Designing an antibody Fv against Fmp46p

The target is Fmp46p from Zygosaccharomyces, possibly a single domain of it: MSLFRSLQHQPRVITLFTHSLQQNSSQRILESLRANTSGEFKLELVSKFPTLDQLRYMQSVNPTILLAQVPNVKSLLAKPSHDSIFHSELEKCVKGGQWNPSSSMWVDWEKQRMGNERYE

The starting Fv, with heavy (H:) and light (L:) chains each numbered sequentially, is: VH: QVQLQQSGTELMRPGASVKISCKAFGYTPTYNLINWMKQRPGQGLDWIGYIIIEIGTATNNRKFKGKATLTVDRSSSTAYMELSSLTSEDSAVYYCARDTITRPGFIYWGQGTLVTVSA VL: DIVLTQSPTYLAVSLGQRATISCRASESLDKNGSKLLHWYQQKPGQPPKLLIYRASTLASGIPARFSGSGSRTDFTLTINPVETDDVATYYCQQLSITSATFGSGTKLEIK

A model of the two together, with the target as the first chain:
């Protein structure tokens, strides 16, 4: 699914990228989303590695947070979009060192915001 | 018209296993967390855990680890709880209840399933 | 593990008077701008019914004579005025993504 389609056809999507819903980072993010009474949004829980287009977007939004979550992001941005990493399960990416297991990452696509701490 | 329908009364012997169901009716556009509670006669409610119907991920209370196993059949929107190695301490009414990530609190409950374990 | 202590265990109140039920948590339930404390009513042979969520918000279809207040570790359910339909057991609940805990319960009776 392209980033353009996500932004146009959904009222407002917030995506949580996590290899495990049980980890503390994911739990804090989910609780903060649950506490948000002002926003109407669709939650998307994703256990797969971001696509290249999504990585490029995240790099433009907050490269510091992206680097913390994806240590080798620079080399990944140079890969072709069909590279197998962009279809991989995050649990496997943890084992390969491509995904930081101590954090997770939320993206608010329409508002062009992202974080690895509570949503605010 | 959101509803949760539980399976019927179970009369069991010690050492057996039992699997009870909770079928969810009604469309919701968000994730459904089916929670399970145990209530012994004249006592309060013990939370067992939940399973997310749409993705099959479960979270269990440590107190029930090894006792209760939560599963789901996504095609029928049915959550299951299996109780293993039954003893008289497992005799209770078991409830399922629905929670969602965006609206906390158990608004929708199943009618309860009585499990009786006797020699 | 979060422990919820309700008081009193038994409460007898005259018809038309005010009933007050307390719930104390072993740790703060104020998290991420929300209060993770909810109240339920349960009558014999029935599942619990949600009365109040997030400490003070009245659930749909619940009469305004029910109200909730409190923060952090100390929470209160108030029924005013008490009616005969209110004879039931009341439970507070901590509910998060990781766990849920119910209080020990308060049985309300009419004097």
């Amino acid at each position: 699914m392209s980033l353009f389609r996500s932004l146009q056809h959904q009222p407002r999507v917030i995506t949580l990228f996590t290899h495990s819903l049980q980890q503390n980072s994911s739990q804090r993010i989910l609780e903060s989303l649950r506490a948000n009474t002002s926003g109407e949004f669709k939650l998307e829980l994703v256990s797969k590695f971001p696509t290249l287009d999504q990585l490029r977007y995240m790099q433009s939004v907050n490269p510091t947070i992206l680097l913390a979550q994806v240590p080798n992001v620079k080399s990944l941005l140079a890969k072709p979009s069909h590279d197998s990493i962009f279809h991989s399960e995050l649990e496997k990416c943890v084992k390969g060192g491509q995904w930081n297991p101590s954090s997770s990452m939320w993206v608010d696509w329409e508002k062009q915001r992202m974080g690895n701490e509570r949503y605010e | 018209q959101v509803q949760l329908q539980q399976s019927g009364t179970e009369l069991m012997r010690p050492g057996a296993s039992v699997k009870i169901s909770c079928k969810a009716f009604g469309y919701t556009p968000t994730y459904n967390l089916i929670n399970w509670m145990k209530q012994r006669p004249g006592q309060g409610l013990d939370w067992i855990g939940y399973i997310i119907i749409e993705i099959g991920t479960a979270t269990n209370n440590r107190k029930f680890k090894g006792k209760a196993t939560l599963t789901v059949d996504r095609s029928s929107s049915t959550a299951y709880m299996e109780l293993s190695s039954l003893t008289s301490e497992d005799s209770a009414v078991y409830y399922c209840a629905r929670d969602t990530i965006t609206r906390p609190g158990f608004i929708y409950w199943g009618q309860g399933t009585l499990v009786t374990v006797s020699a | 593990d979060i422990v919820l202590t309700q008081s009193p265990t038994y409460l007898a109140v005259s018809l038309g008077q005010r009933a007050t039920i307390s719930c104390r948590a072993s740790e703060s339930l104020d998290k991420n701008g929300s209060k993770l404390l909810h109240w339920y009513q349960q009558k014999p042979g029935q599942p619990p019914k949600l009365l109040i969520y997030r400490a003070s918000t009245l659930a749909s279809g619940i009469p305004a004579r029910f109200s909730g207040s409190g923060s952090r570790t100390d929470f209160t359910l108030t029924i005013n005025p008490v009616e005969t339909d209110d004879v039931a057991t009341y439970y507070c609940q901590q509910l998060s993504i990781t766990s849920a805990t119910f209080g020990s319960g308060t049985k309300l009776e009419i004097k």

All the structures and binding outcomes here come from prediction, and none has been measured.

The first step changes H:Thr30 to Asp and H:Ala58 to Pro. If these changes are introduced, binding is predicted to improve. Position 30, in CDR-H1, has no steady contact with the target as either residue. In CDR-H2, H:Ala58 forms a backbone hydrogen bond to Gln22 of the target (target residues carry no prefix), whereas the proline only grazes it. Proline may help by stiffening the loop, but the contacts do not explain the gain. Both changes are kept, and this design becomes the baseline, the best so far.

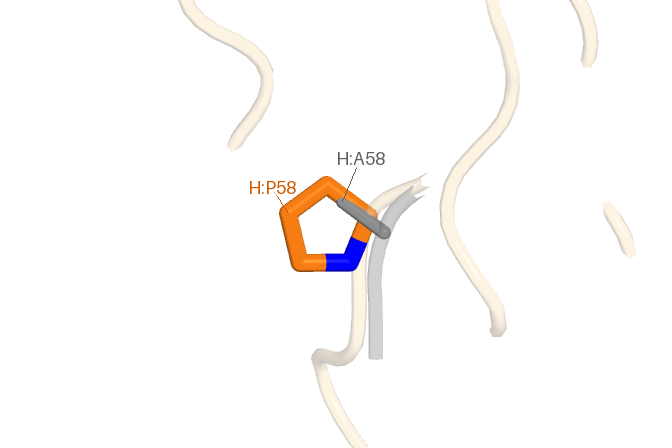
H:Ala58 to Pro, with no target residue near enough to draw; in the close-ups, old side chains are gray, new ones orange and target residues blue. Each close-up shows one of several predicted models, with close polar atoms joined by dashes; only those that persist from model to model count as bonds in the text.

The next step changes H:Asp99 to Ser and L:Leu95 to Ile. In the modelled complex, this pair is strongly affinity-reducing. H:Asp99, in CDR-H3, forms a salt bridge with Arg34 on a target helix, and L:Leu95, in CDR-L3, brushes the same arginine. The variant cannot be placed on the target with confidence. Serine has no charge to offer the arginine, which makes it the likelier cause, though the isoleucine may contribute. The baseline stands.

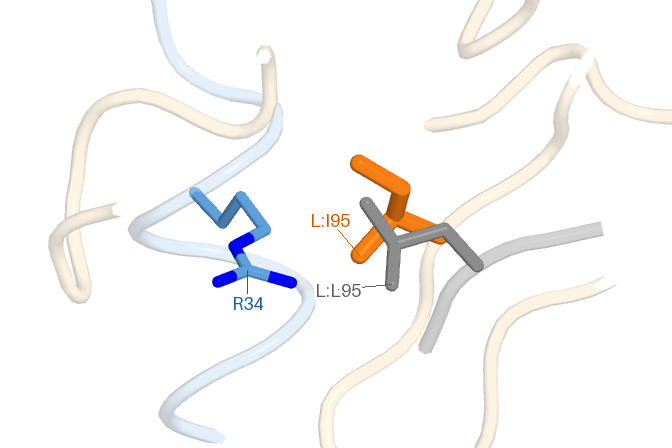
L:Leu95 to Ile, with target Arg34.

Now H:Pro104 goes to Gln and L:Thr98 to Met. The variant is predicted to be sharply affinity-lowering. In the baseline, the CDR-H3 proline rests against Arg34 and the CDR-L3 threonine against Gln27. No reliable binding position emerges after the changes. Both new side chains are longer and more flexible, and losing proline also frees the backbone, so either site could be responsible. Neither change is kept.

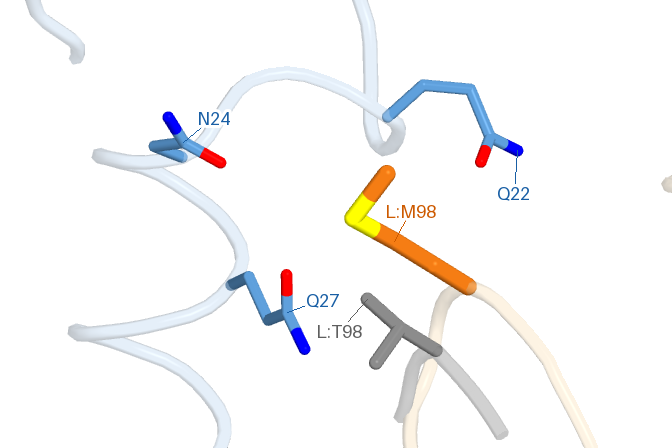
L:Thr98 to Met, with target Gln22, Asn24 and Gln27.

We next change H:Tyr31 to Trp and L:Ser96 to Thr. It would seem that this leaves predicted affinity much lower. The CDR-H1 tyrosine lies along the target strand at Leu43, Glu44 and Leu45, hydrogen bonding to the backbone of Leu45. Tryptophan covers the same stretch but bonds to the backbone of Leu43 instead. In CDR-L3, threonine makes firmer contact with Glu31 than serine does. The shifted hydrogen bond may matter, but these contacts hardly account for so large a loss. The pair is dropped.

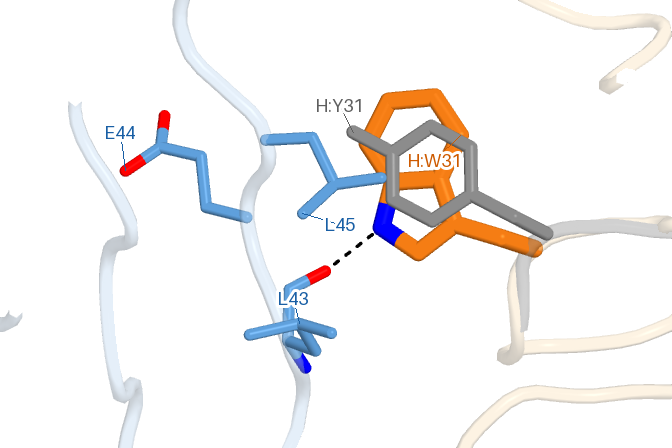
H:Tyr31 to Trp, with target Leu43, Glu44 and Leu45.

Consider L:Asn32 to Leu together with L:Ile97 to Gln. With these in place, binding is expected to weaken greatly. L:Asn32, in CDR-L1, touches Ser32 and Arg118. L:Ile97, in CDR-L3, nestles against Leu30, Glu31 and Arg34, and its backbone hydrogen bonds to Glu31. The variant has no dependable modelled complex. Plausibly, the pair puts a purely hydrophobic group beside polar residues while removing one that fits against Leu30. The baseline is unchanged.

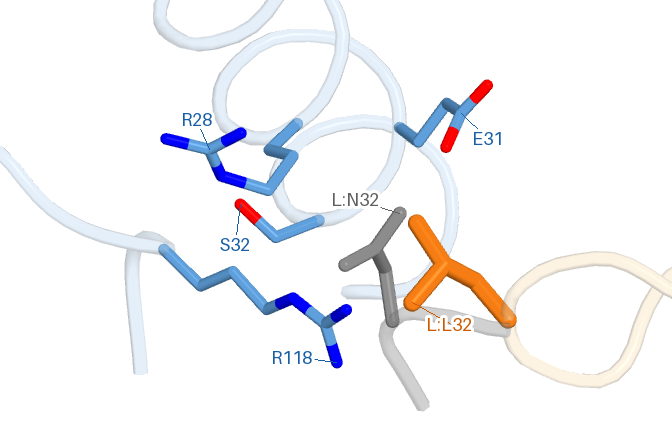
L:Asn32 to Leu, with target Arg28, Glu31, Ser32 and Arg118.

The following step changes H:Ile55 to Val and H:Asp99 to Tyr. For the binder on its target, this is computed to be a severely affinity-reducing combination. H:Ile55, in CDR-H2, leans on Leu45, and valine is a carbon shorter. Tyrosine at 99 gives up the salt bridge to Arg34 and adds bulk. How the variant would bind is left uncertain. Small and large neutral replacements for the aspartate have now both accompanied heavy losses, suggesting that its charge matters, although neither is tested alone. Both changes are discarded.

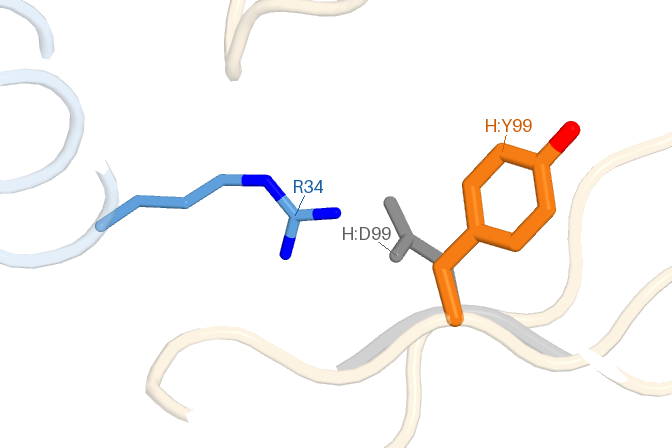
H:Asp99 to Tyr, with target Arg34.

Next, H:Tyr31 becomes Phe and H:Pro58 becomes Gly. Prediction marks the variant as strongly affinity-lowering. Phenylalanine retains the ring that lies along Leu43 to Leu45 but lacks the hydroxyl that bonds to the Leu45 backbone. Glycine replaces a rigid residue at the edge of Gln22 with the most flexible one. No convincing complex results, and either the missing hydroxyl or a looser CDR-H2 could be the reason. We stay with the baseline.

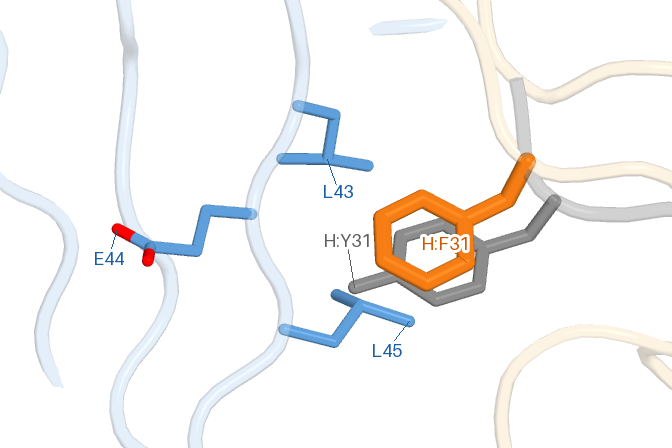
H:Tyr31 to Phe, with target Leu43, Glu44 and Leu45.

We then change H:Pro104 to Tyr and L:Ser96 to Leu. These appear to leave modelled affinity far lower. The proline sits against Arg34 and the serine just reaches Glu31, but with the larger residues the Fv finds no trustworthy position. Each site has now been enlarged in two different ways, always within a pair that fares badly, so there may be little room at one or both. Neither change goes forward.

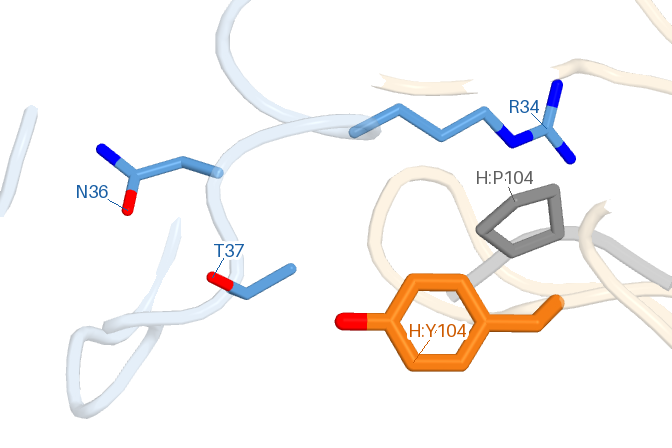
H:Pro104 to Tyr, with target Arg34, Asn36 and Thr37.

The next changes are H:Thr102 to Leu and L:Thr98 to Ser. If both are made, binding is predicted to strengthen. In CDR-H3, H:Thr102 contacts Phe41 and Leu43, and leucine keeps these while also reaching Leu33. A longer, wholly nonpolar side chain would be expected to suit this hydrophobic patch. At L:98, simple contact with Gln27 becomes a backbone hydrogen bond, while elsewhere H:Tyr31 loses touch with Glu44. The credit cannot be divided, and both changes enter the baseline.

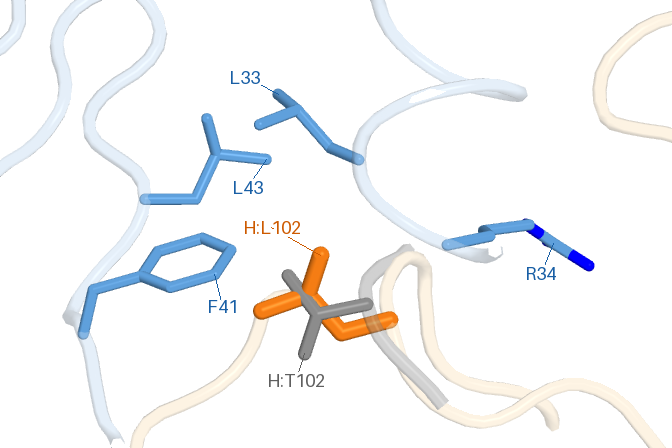
H:Thr102 to Leu, with target Leu33, Arg34, Phe41 and Leu43.

Now take H:Arg103 to Lys with L:Asn32 to Tyr. In the computed complex, the pair is affinity-enhancing. Position 103 of CDR-H3 stays positive and makes no lasting target contact either way. L:Asn32 by now touches only Ser32, whereas tyrosine spans Glu31, Ser32 and Arg118. Its ring offers a broad surface and its hydroxyl tolerates polar neighbours, which may explain the gain, even though the backbone hydrogen bond from L:Ser98 to Gln27 disappears. Both changes are carried forward.

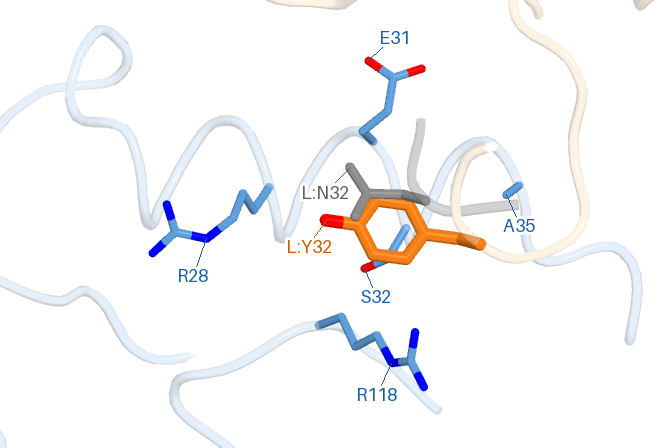
L:Asn32 to Tyr, with target Arg28, Glu31, Ser32, Ala35 and Arg118.

Another step changes H:Tyr31 to Thr and H:Ile101 to Pro. This variant is classed by prediction as heavily affinity-lowering. Threonine has a hydroxyl but is probably too short to stand in for tyrosine along Leu43 and Leu45. H:Ile101, in CDR-H3, presses on Leu43 and hydrogen bonds through its backbone to Arg34, an arrangement proline could distort. The model settles on no clear binding mode, and the baseline is retained.

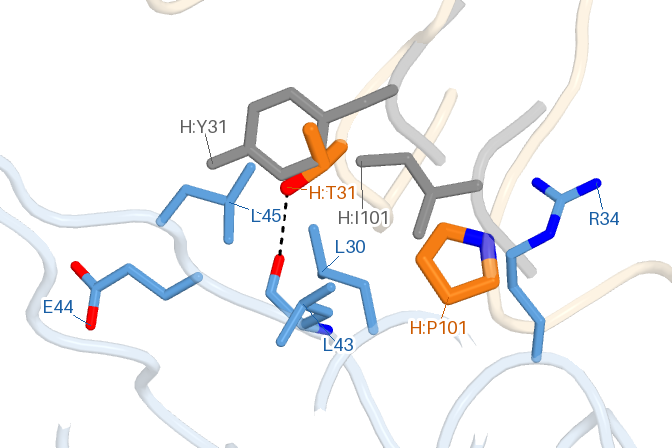
H:Tyr31 to Thr and H:Ile101 to Pro, with target Leu30, Arg34, Leu43, Glu44 and Leu45.

We next change L:Tyr32 to Ser and L:Ser98 to Thr. It would seem that predicted affinity ends up lower. Serine at L:32 keeps the contact with target Ser32 but no longer reaches Glu31 or Arg118. At L:98, either residue simply lies against Gln27. The visible loss is therefore at L:32, supporting the inference that the tyrosine's reach is useful. The pair is set aside.

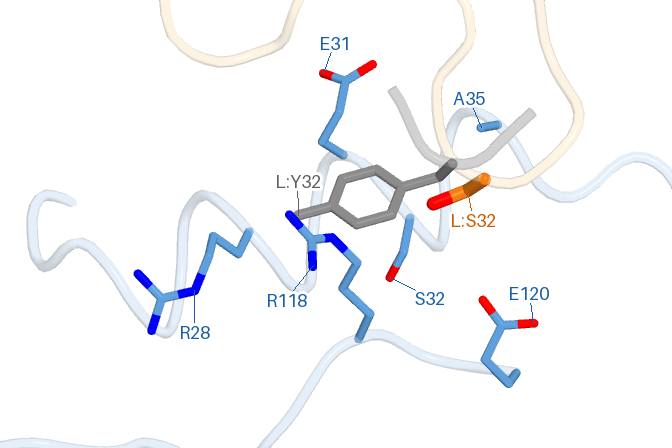
L:Tyr32 to Ser, with target residues including Glu31, Ser32 and Arg118.

Then H:Thr57 goes to Ser and L:Leu36 to Thr. With these introduced, binding is expected to improve. In CDR-H2, the threonine only skims Gln22, while serine hydrogen bonds to it, perhaps because shedding a methyl group lets it approach more easily. In CDR-L1, leucine lies against Glu31 and threonine scarcely meets it. Withdrawing a hydrophobic group from a charged neighbour may cost little or even help. Both changes join the baseline.

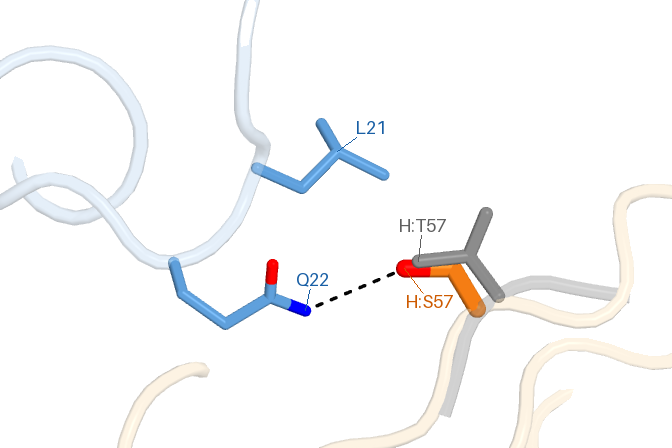
H:Thr57 to Ser, with target Leu21 and Gln22.

Consider next H:Leu102 to Ile and L:Ile97 to Arg. On the modelled target, these make a strongly affinity-reducing pair. Isoleucine at H:102 holds on to Phe41 but loses Leu33 and Leu43, possibly because it branches nearer the backbone than leucine. Arginine at L:97 preserves the backbone hydrogen bond to Glu31 but gives up the packing against Leu30, Glu31 and Arg34, and its charge may sit poorly near Arg34. H:Ile101 also loses its backbone bond to Arg34. The changes are not adopted.

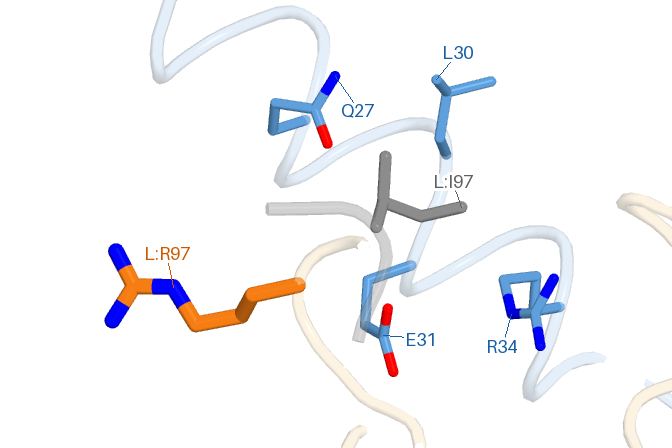
L:Ile97 to Arg, with target Gln27, Leu30, Glu31 and Arg34.

We now change H:Tyr50 to Phe and H:Thr100 to Lys. The variant is predicted to be roughly affinity-preserving. In CDR-H2, the tyrosine's faint contact with Gln27 vanishes. In CDR-H3, the backbone hydrogen bond from H:Thr100 to Arg34 gives way to a glancing contact, and H:Leu102 loses Leu43. The contacts do not show why these losses cost so little. With no clear gain, the baseline stays.

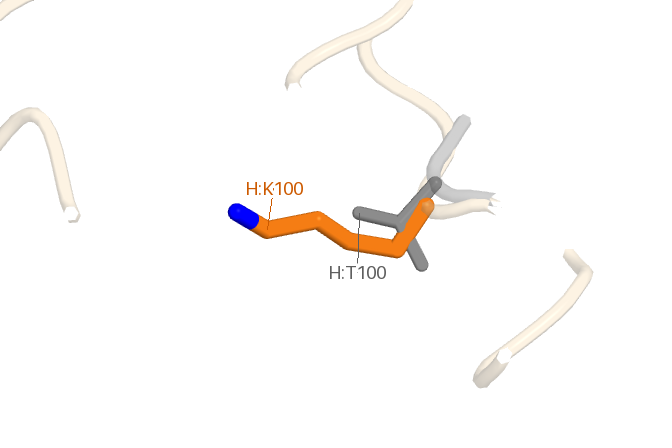
H:Thr100 to Lys, with no target residue near enough to draw.

That baseline is the best design overall, with a confidently modelled interface and far better predicted binding than the start. It carries H:Asp30, H:Ser57, H:Pro58, H:Leu102, H:Lys103, L:Tyr32, L:Thr36 and L:Ser98.

Its sequence is: VH: QVQLQQSGTELMRPGASVKISCKAFGYTPDYNLINWMKQRPGQGLDWIGYIIIEIGSPTNNRKFKGKATLTVDRSSSTAYMELSSLTSEDSAVYYCARDTILKPGFIYWGQGTLVTVSA VL: DIVLTQSPTYLAVSLGQRATISCRASESLDKYGSKTLHWYQQKPGQPPKLLIYRASTLASGIPARFSGSGSRTDFTLTINPVETDDVATYYCQQLSISSATFGSGTKLEIK

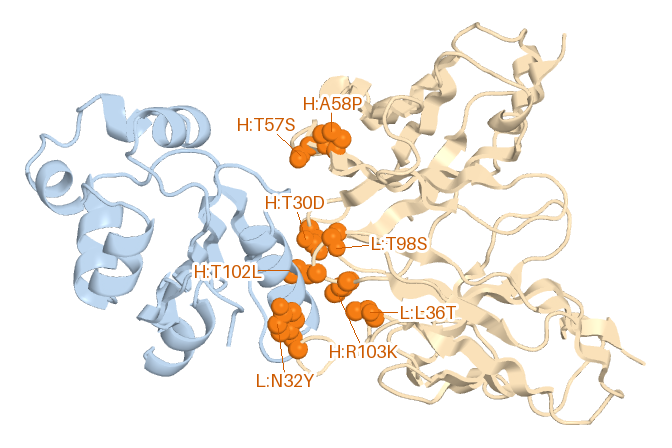
The final complex, with the target pale blue, the binder pale orange and side chains that differ from the start as orange spheres.

Since every step pairs two changes, preferences at single positions remain inferences. The predictions favor a binder built around Arg34, with a negative charge at H:99, compact proline at H:104, and hydrogen bonds from H:Thr100, H:Ile101 and L:Arg54. They favor well-fitted aliphatic side chains on the hydrophobic surface: H:Leu102 against Leu33, Phe41 and Leu43, H:Ile101 against Leu43, and L:Ile97 against Leu30. Tyrosine is preferred at H:31, where it bonds to the Leu45 backbone, and at L:32, where it reaches Glu31, Ser32 and Arg118.

Near the target's glutamines, the predictions favor small residues able to hydrogen bond. In the final model, H:Ser57, H:Thr59 and the backbone of H:Pro58 bond to Gln22, and the backbone of L:Ser98 bonds to Gln27. They argue against neutralizing H:99, replacing H:Tyr31 even with another aromatic, enlarging H:104 or L:96, and putting a long polar or charged side chain at L:97.